# Fitting a minibinder to a Bacteriovorax glutamine amidotransferase domain

The target, a glutamine amidotransferase domain-containing protein from Bacteriovorax, poses a problem of mixed chemistry. Its site combines helical tyrosines and asparagines with strand backbone and acidic side chains. A binder must cover the greasy surfaces without leaving polar groups buried and unpartnered.

Target sequence: MLDKILIIDFEDSFTYNIANVLYAHETSVQVLGHREFFSSLYFDELMKSSQKRALILGPGPGHPDEYIHYQEKIKLLMDKKNLFVMGICLGHQLMGKIAGRRVDYSRHQVHGQSELIEFKGRKIPVQRYNSLSVWEKEKEVDIQEFPRGVSYQFHPESIGTADNDIFFKDLLVFLE

Starting binder, 63 residues: MLTEKEAVELFRELLEQEDPKNKAEQKEVKSAAMNIALRGLPYPVQNKIFKELNEVADEVFSR

All structures and binding effects here come from computation, not experiment. Each mutant is made from the best binder so far, called the parent, and compared with it.

## 1. K30D+F50I

Problem: Binder K30 grazes target N20, while F50 lies against target Y16, A19, N20 and Y23. How does K30D+F50I fare?

Solution: It scores far below the parent and has no reliable pose. Losing the ring's broad contact may matter, but so may the charge reversal.

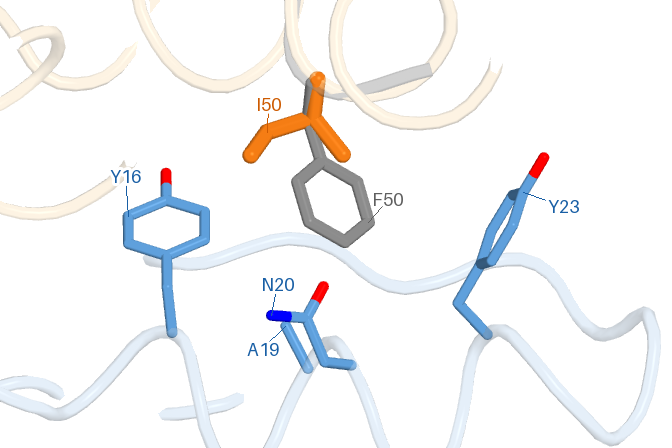
F50I laid onto the parent's pose near Y16, A19, N20 and Y23, with the old side chain gray, the new one orange and target residues blue. These views use one predicted model apiece and draw its polar contacts as dashes; a bond that most other predictions lack is treated as absent in the text.

## 2. A24V

Problem: Binder A24, in helix 2, only brushes target I159. What does A24V do?

Solution: It is predicted to be harmless but no help, so the parent stays. Valine also just skims I159, apparently too peripheral to bury much surface.

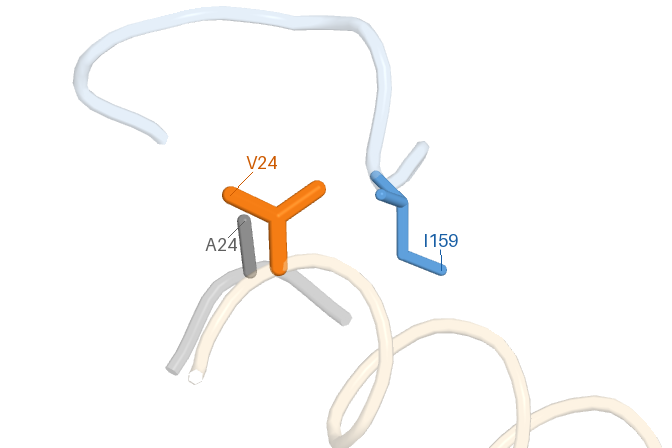
A24V beside target I159.

## 3. S31H+L38M

Problem: In helix 2, S31 hydrogen-bonds to target N17 and L38 rests on target Y16. What follows from S31H+L38M?

Solution: The mutant scores level with the parent and is not kept. Histidine retains the bond and packs against target N17, N20 and I159, while methionine still covers Y16. Binder K27 and N35 gain bonds to target N164 and N17, yet the added contacts bring no predicted advantage.

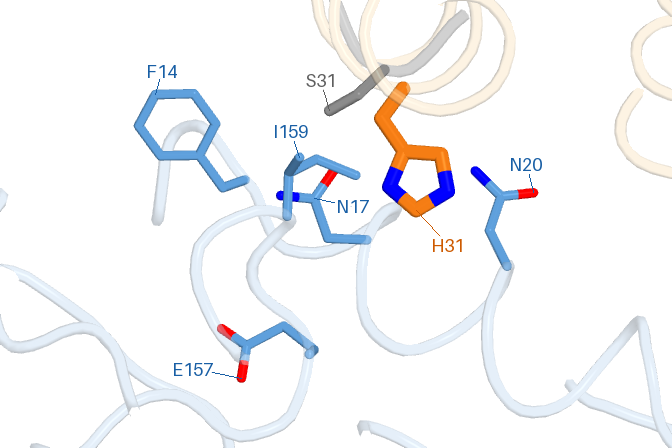
S31H among target F14, N17, N20, E157 and I159.

## 4. F50Q+K51L

Problem: In helix 3, F50 covers the target's Y16-to-Y23 patch and K51 lightly meets target Y23. Where does F50Q+K51L land?

Solution: It comes out far behind in the prediction, without a dependable pose. A polar amide may suit this largely hydrophobic patch poorly, though K51L could share the blame.

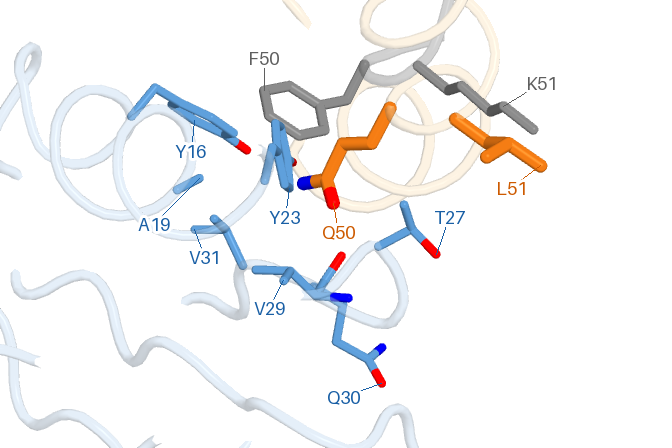
F50Q+K51L near target Y16, A19, Y23 and V29.

## 5. N47L+F50I

Problem: Binder N47 packs against target Q30 and V31 and hydrogen-bonds to the V31 backbone, while F50 sits on the neighboring target helix. What about N47L+F50I?

Solution: This pair is predicted to be very harmful, and its placement is uncertain. Leucine's side chain cannot bond to backbone, a plausible cost that cannot be separated from the effect of F50I.

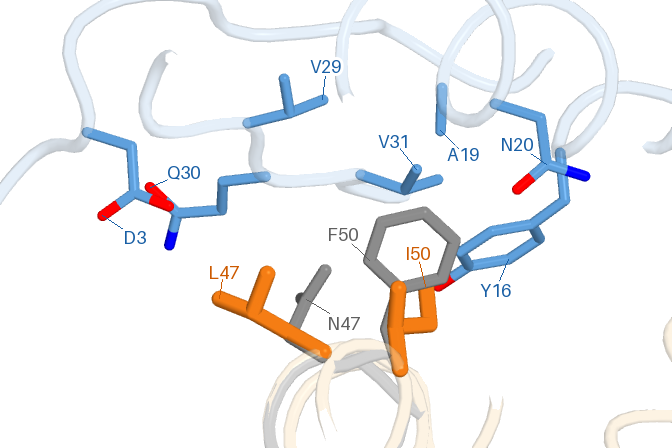
N47L+F50I laid onto the parent's pose near target Y16, N20, Q30 and V31.

## 6. Y43L

Problem: Y43, in a binder loop, hydrogen-bonds to target D9 and lies against D9, V31, L32 and G33. How does Y43L compare?

Solution: It scores below the parent, with no trustworthy pose. Leucine is hydrophobic but lacks both the flat ring and the hydroxyl, suggesting that greasiness alone is insufficient here.

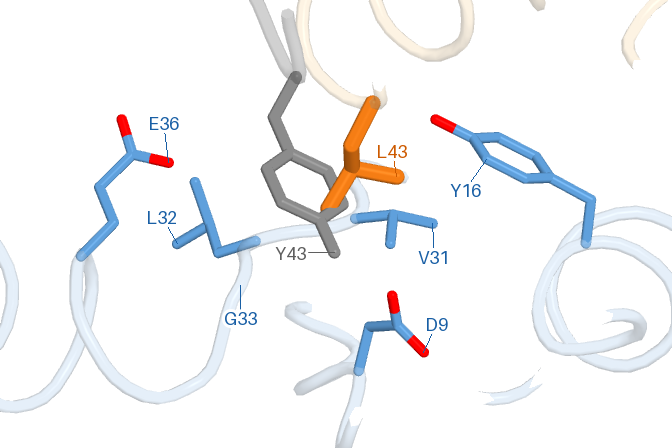
Y43L near target D9, V31, L32 and G33.

## 7. S31L+N47L

Problem: Binder S31 bonds to target N17, and N47 to the backbone of target V31. What happens with S31L+N47L?

Solution: The mutant falls far behind in the prediction and cannot be placed with confidence. Both side chains lose their hydrogen-bonding groups, which may leave target partners unsatisfied. Neither mutation is tested alone.

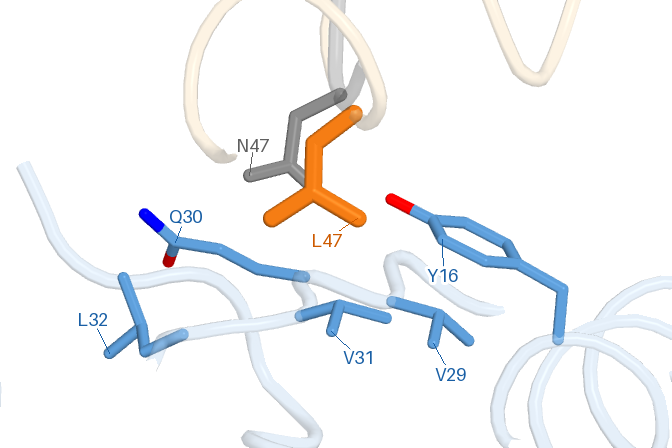
N47L laid onto the parent's pose near target V29, Q30 and V31.

## 8. N54D

Problem: N54, in helix 3, leans on target Y23. What is the effect of N54D?

Solution: It is predicted to be harmful, and no reliable pose emerges. Aspartate keeps roughly the same shape, so the likely cause is its charge beside the aromatic ring or the loss of the amide donor.

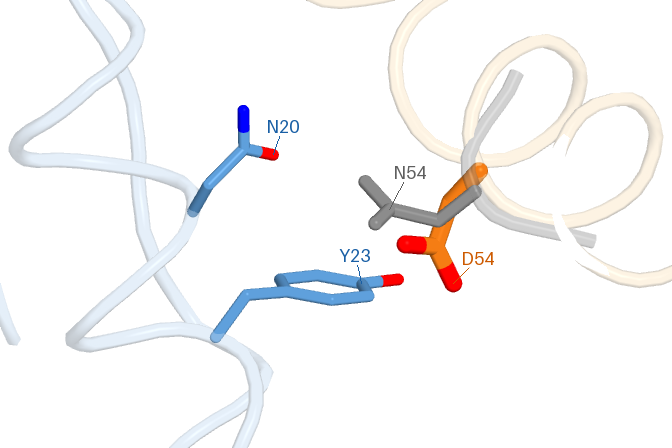
N54D near target N20 and Y23.

## 9. N47S

Problem: N47, at the start of helix 3, touches target Q30 and V31 and bonds to the V31 backbone. How does N47S do?

Solution: It scores far above the parent and replaces it. Serine gives up the packing but keeps the backbone bond. Binder K30 now rests on target N20, and S31 packs against target N17 while switching its bond to N20. The shorter side chain probably lets the binder settle more comfortably.

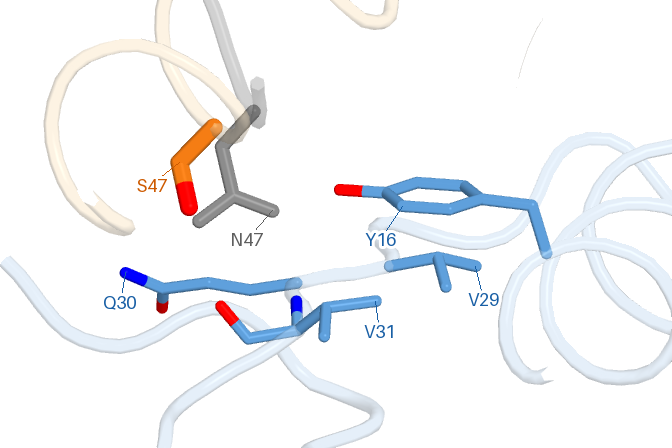
N47S beside target V29, Q30 and V31.

## 10. Q46H+S47K

Problem: Binder loop residue Q46 touches and hydrogen-bonds to target Y16, and S47 bonds to the target V31 backbone. What comes of Q46H+S47K?

Solution: It comes out behind in the prediction. Histidine preserves the Y16 contacts. Lysine reaches target Q30, bonds to the M1 backbone and forms a salt bridge with D3, but abandons V31. That exposed charge pair may be a poor trade for a short bond to the strand.

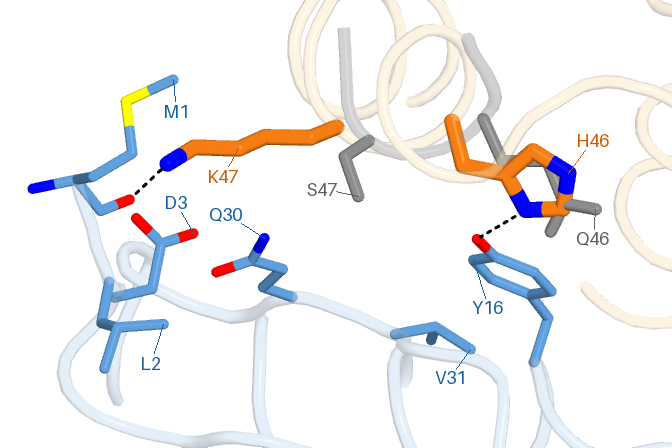
Q46H+S47K near target M1, D3, Y16, Q30 and V31.

## 11. Y43R+D58R

Problem: Binder Y43 sits against target D9 and the V31-to-G33 stretch, while D58 has no lasting target contact. How does Y43R+D58R rank?

Solution: It scores far below the parent, leaving the pose unresolved. Arginine could in principle pair with D9, but may not replace the ring's fit. D58R could also contribute.

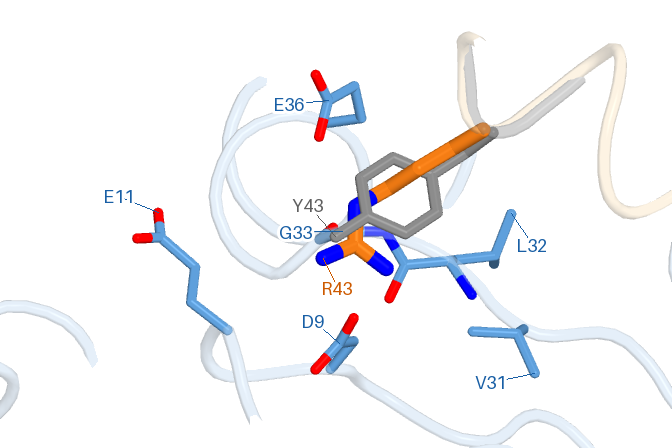
Y43R laid onto the parent's pose near target D9, V31, L32 and E36.

## 12. K27R+N54L

Problem: Binder K27 hydrogen-bonds to target N164, and N54 touches target Y23. What does K27R+N54L bring?

Solution: The pair is predicted to be harmful. Arginine keeps the bond and adds packing on target N20 and V21, and leucine still meets Y23. These contacts do not explain the decline.

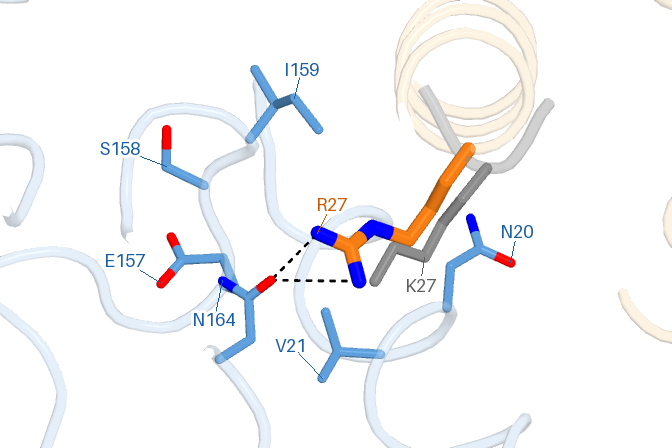
K27R near target N20, V21 and N164.

## 13. N35A

Problem: N35, in helix 2, nestles against target S13, F14 and Y16, bonding to the Y16 backbone and to N17. What does N35A change?

Solution: The prediction puts it far behind. Alanine makes no stable contact, and a restored bond from binder S31 to N17 does not compensate. The amide appears to be an anchor at the start of the target helix.

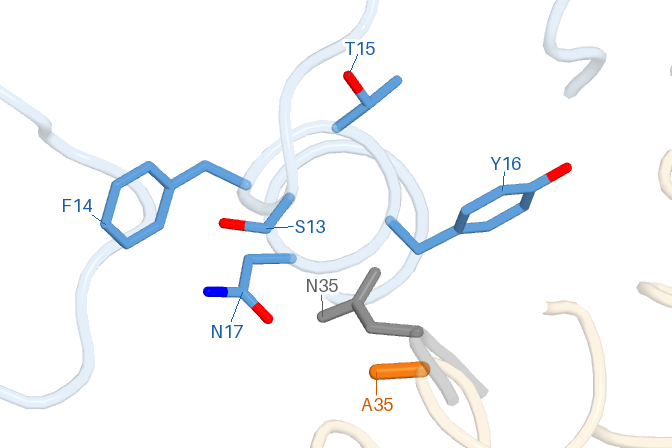
N35A beside target S13, F14, T15, Y16 and N17.

## 14. Q46H

Problem: Binder Q46 packs against target Y16 and bonds to it. How does Q46H fare alone?

Solution: It is predicted to be helpful and becomes the parent. The pose shifts, with histidine now bonding to target D3 and resting on Q30. Binder N35 gains a bond to the target T15 backbone and Y43 reaches target E36. Binder S31 returns its bond to N17, while the K30 and S31 packing is lost. The benefit may come from this whole rearrangement, and it points to S47K as the liability in mutant 10.

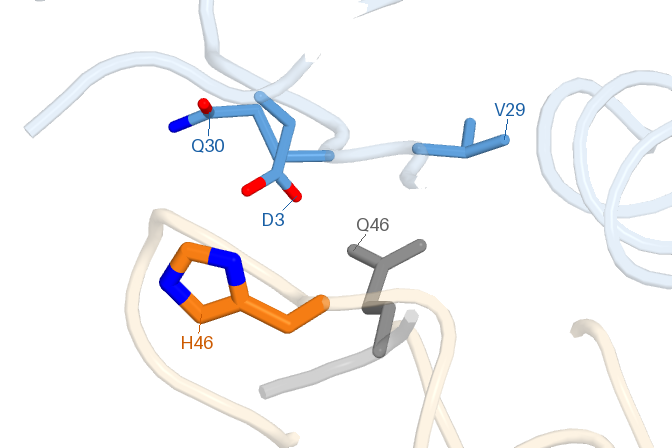
Q46H near target D3, V29 and Q30, with the old binder laid onto the new pose.

## 15. R39F

Problem: R39, in helix 2, forms a salt bridge with target D9 and bonds to the D12 backbone. What happens with R39F?

Solution: It scores far below the parent. Phenylalanine merely grazes target Y16, and binder N35 loses its bond to the T15 backbone. This acidic spot evidently favors a positive hydrogen-bond donor over a nonpolar ring.

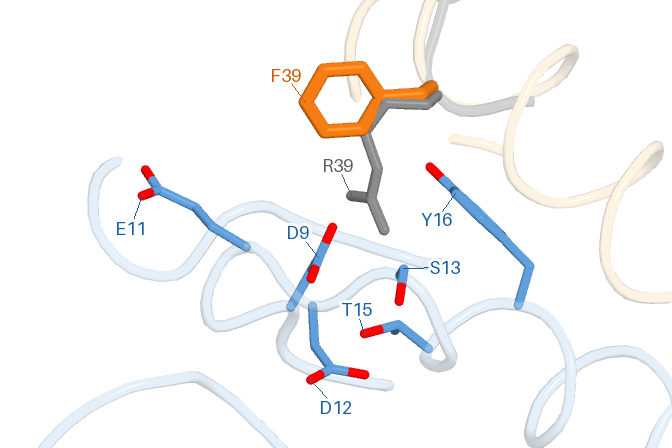
R39F near target D9, D12, T15 and Y16.

## 16. N35P+S47D

Problem: Binder N35 bonds to target T15, Y16 and N17, while S47, in the shifted pose, bonds to the target V29 backbone. Where does N35P+S47D stand?

Solution: It is predicted to be very harmful. Proline touches only target S13 and may distort helix 2. Aspartate keeps the V29 bonds but puts negative charge near target D3. Either could be costly, and mutant 13 already shows how sensitive position 35 is.

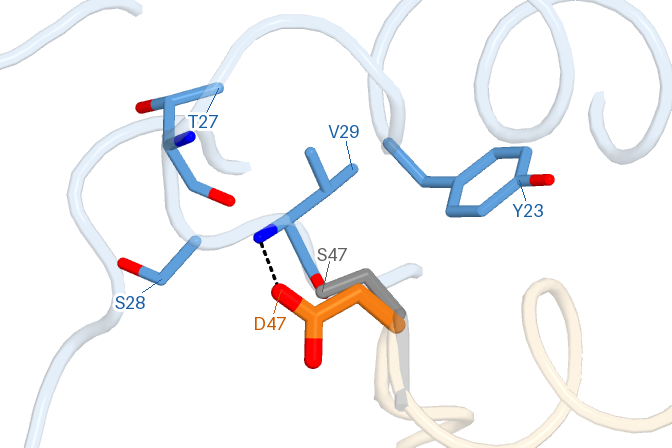
S47D beside target Y23, T27, S28 and V29.

## 17. A32I+F50V

Problem: Binder A32 scarcely reaches target F14, and F50 covers target Y16, A19, N20 and Y23. What results from A32I+F50V?

Solution: The mutant comes out far ahead in the prediction and is carried forward. Isoleucine packs against F14, while valine leaves Y16 but holds A19, N20 and Y23. New hydrophobic burial, a closer fit, or both could be responsible. A ring is therefore not essential at position 50 in this parent, and the earlier losses involved different companion mutations and a different background.

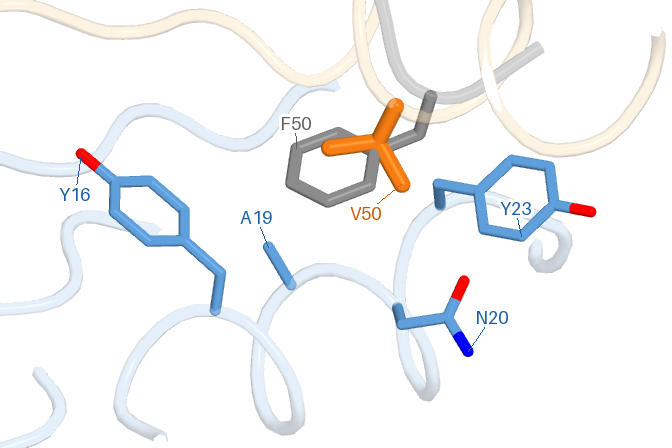
F50V near target Y16, A19, N20 and Y23.

## 18. E28M

Problem: E28, in helix 2, lies against target I159. What does E28M do?

Solution: It is predicted to be harmless, with no gain, and the parent stands. Methionine touches the same residue, suggesting that this contact depends little on charge.

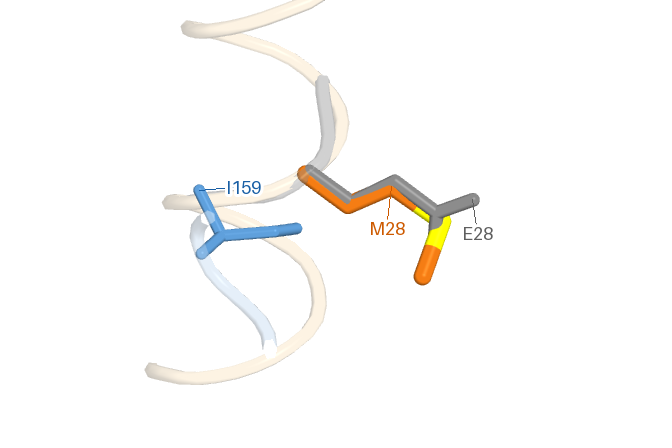
E28M beside target I159.

## 19. N35A+Y43K

Problem: Binder N35 bonds around target T15 to N17, and Y43 bonds to target D9 while covering V31, L32, G33 and E36. How does N35A+Y43K compare?

Solution: It scores far below the parent, with no credible pose. N35A alone was very harmful in an earlier prediction, so lysine's share is unknown.

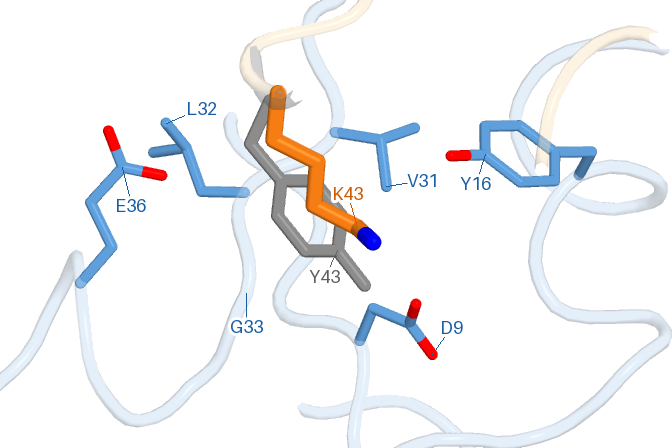
Y43K near target D9, V31, L32, G33 and E36.

## What the predictions favor

The best design carries A32I+Q46H+N47S+F50V. It scores far above the starting binder, and its interface is modelled with confidence.

Final sequence: MLTEKEAVELFRELLEQEDPKNKAEQKEVKSIAMNIALRGLPYPVHSKIVKELNEVADEVFSR

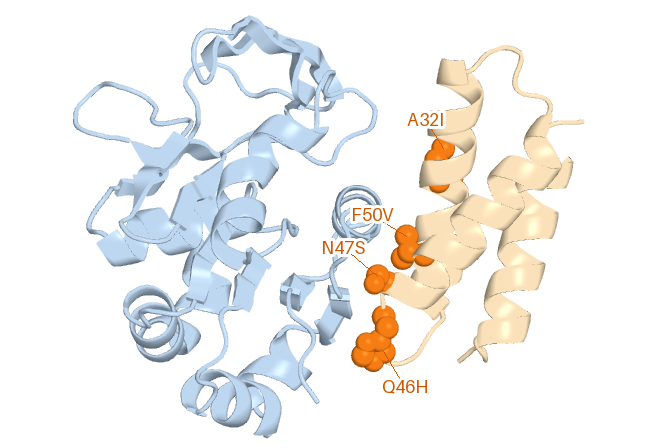
The final complex, with the target pale blue, the binder pale orange and the mutated side chains as orange spheres.

The predictions favor precisely placed polar groups. Binder N35 supplies an amide to the target T15 and Y16 backbone and to N17. Binder R39 offers positive charge to target D9, and Y43 gives the same residue a hydroxyl while its ring covers V31 to G33. Along the target strand, a small, neutral serine at binder position 47 bonds to the V29 backbone, and histidine at 46 reaches D3.

Aliphatic side chains fill in around these anchors: binder I32 on target F14 and V50 on A19, N20 and Y23, favored as a pair, with L38 on Y16. Binder N54 ends up bonding to target N20 and Y23, which argues for a neutral amide there. The mutations tried at binder positions 24 and 28, facing target I159, make little predicted difference.

The predictions discourage stripping the polar groups from binder positions 35, 39 and 43, or placing an acid at 54. Bulky or charged residues at 47 also look unfavorable, although they appear only in double mutants. Extra contacts alone do not guarantee better predicted binding.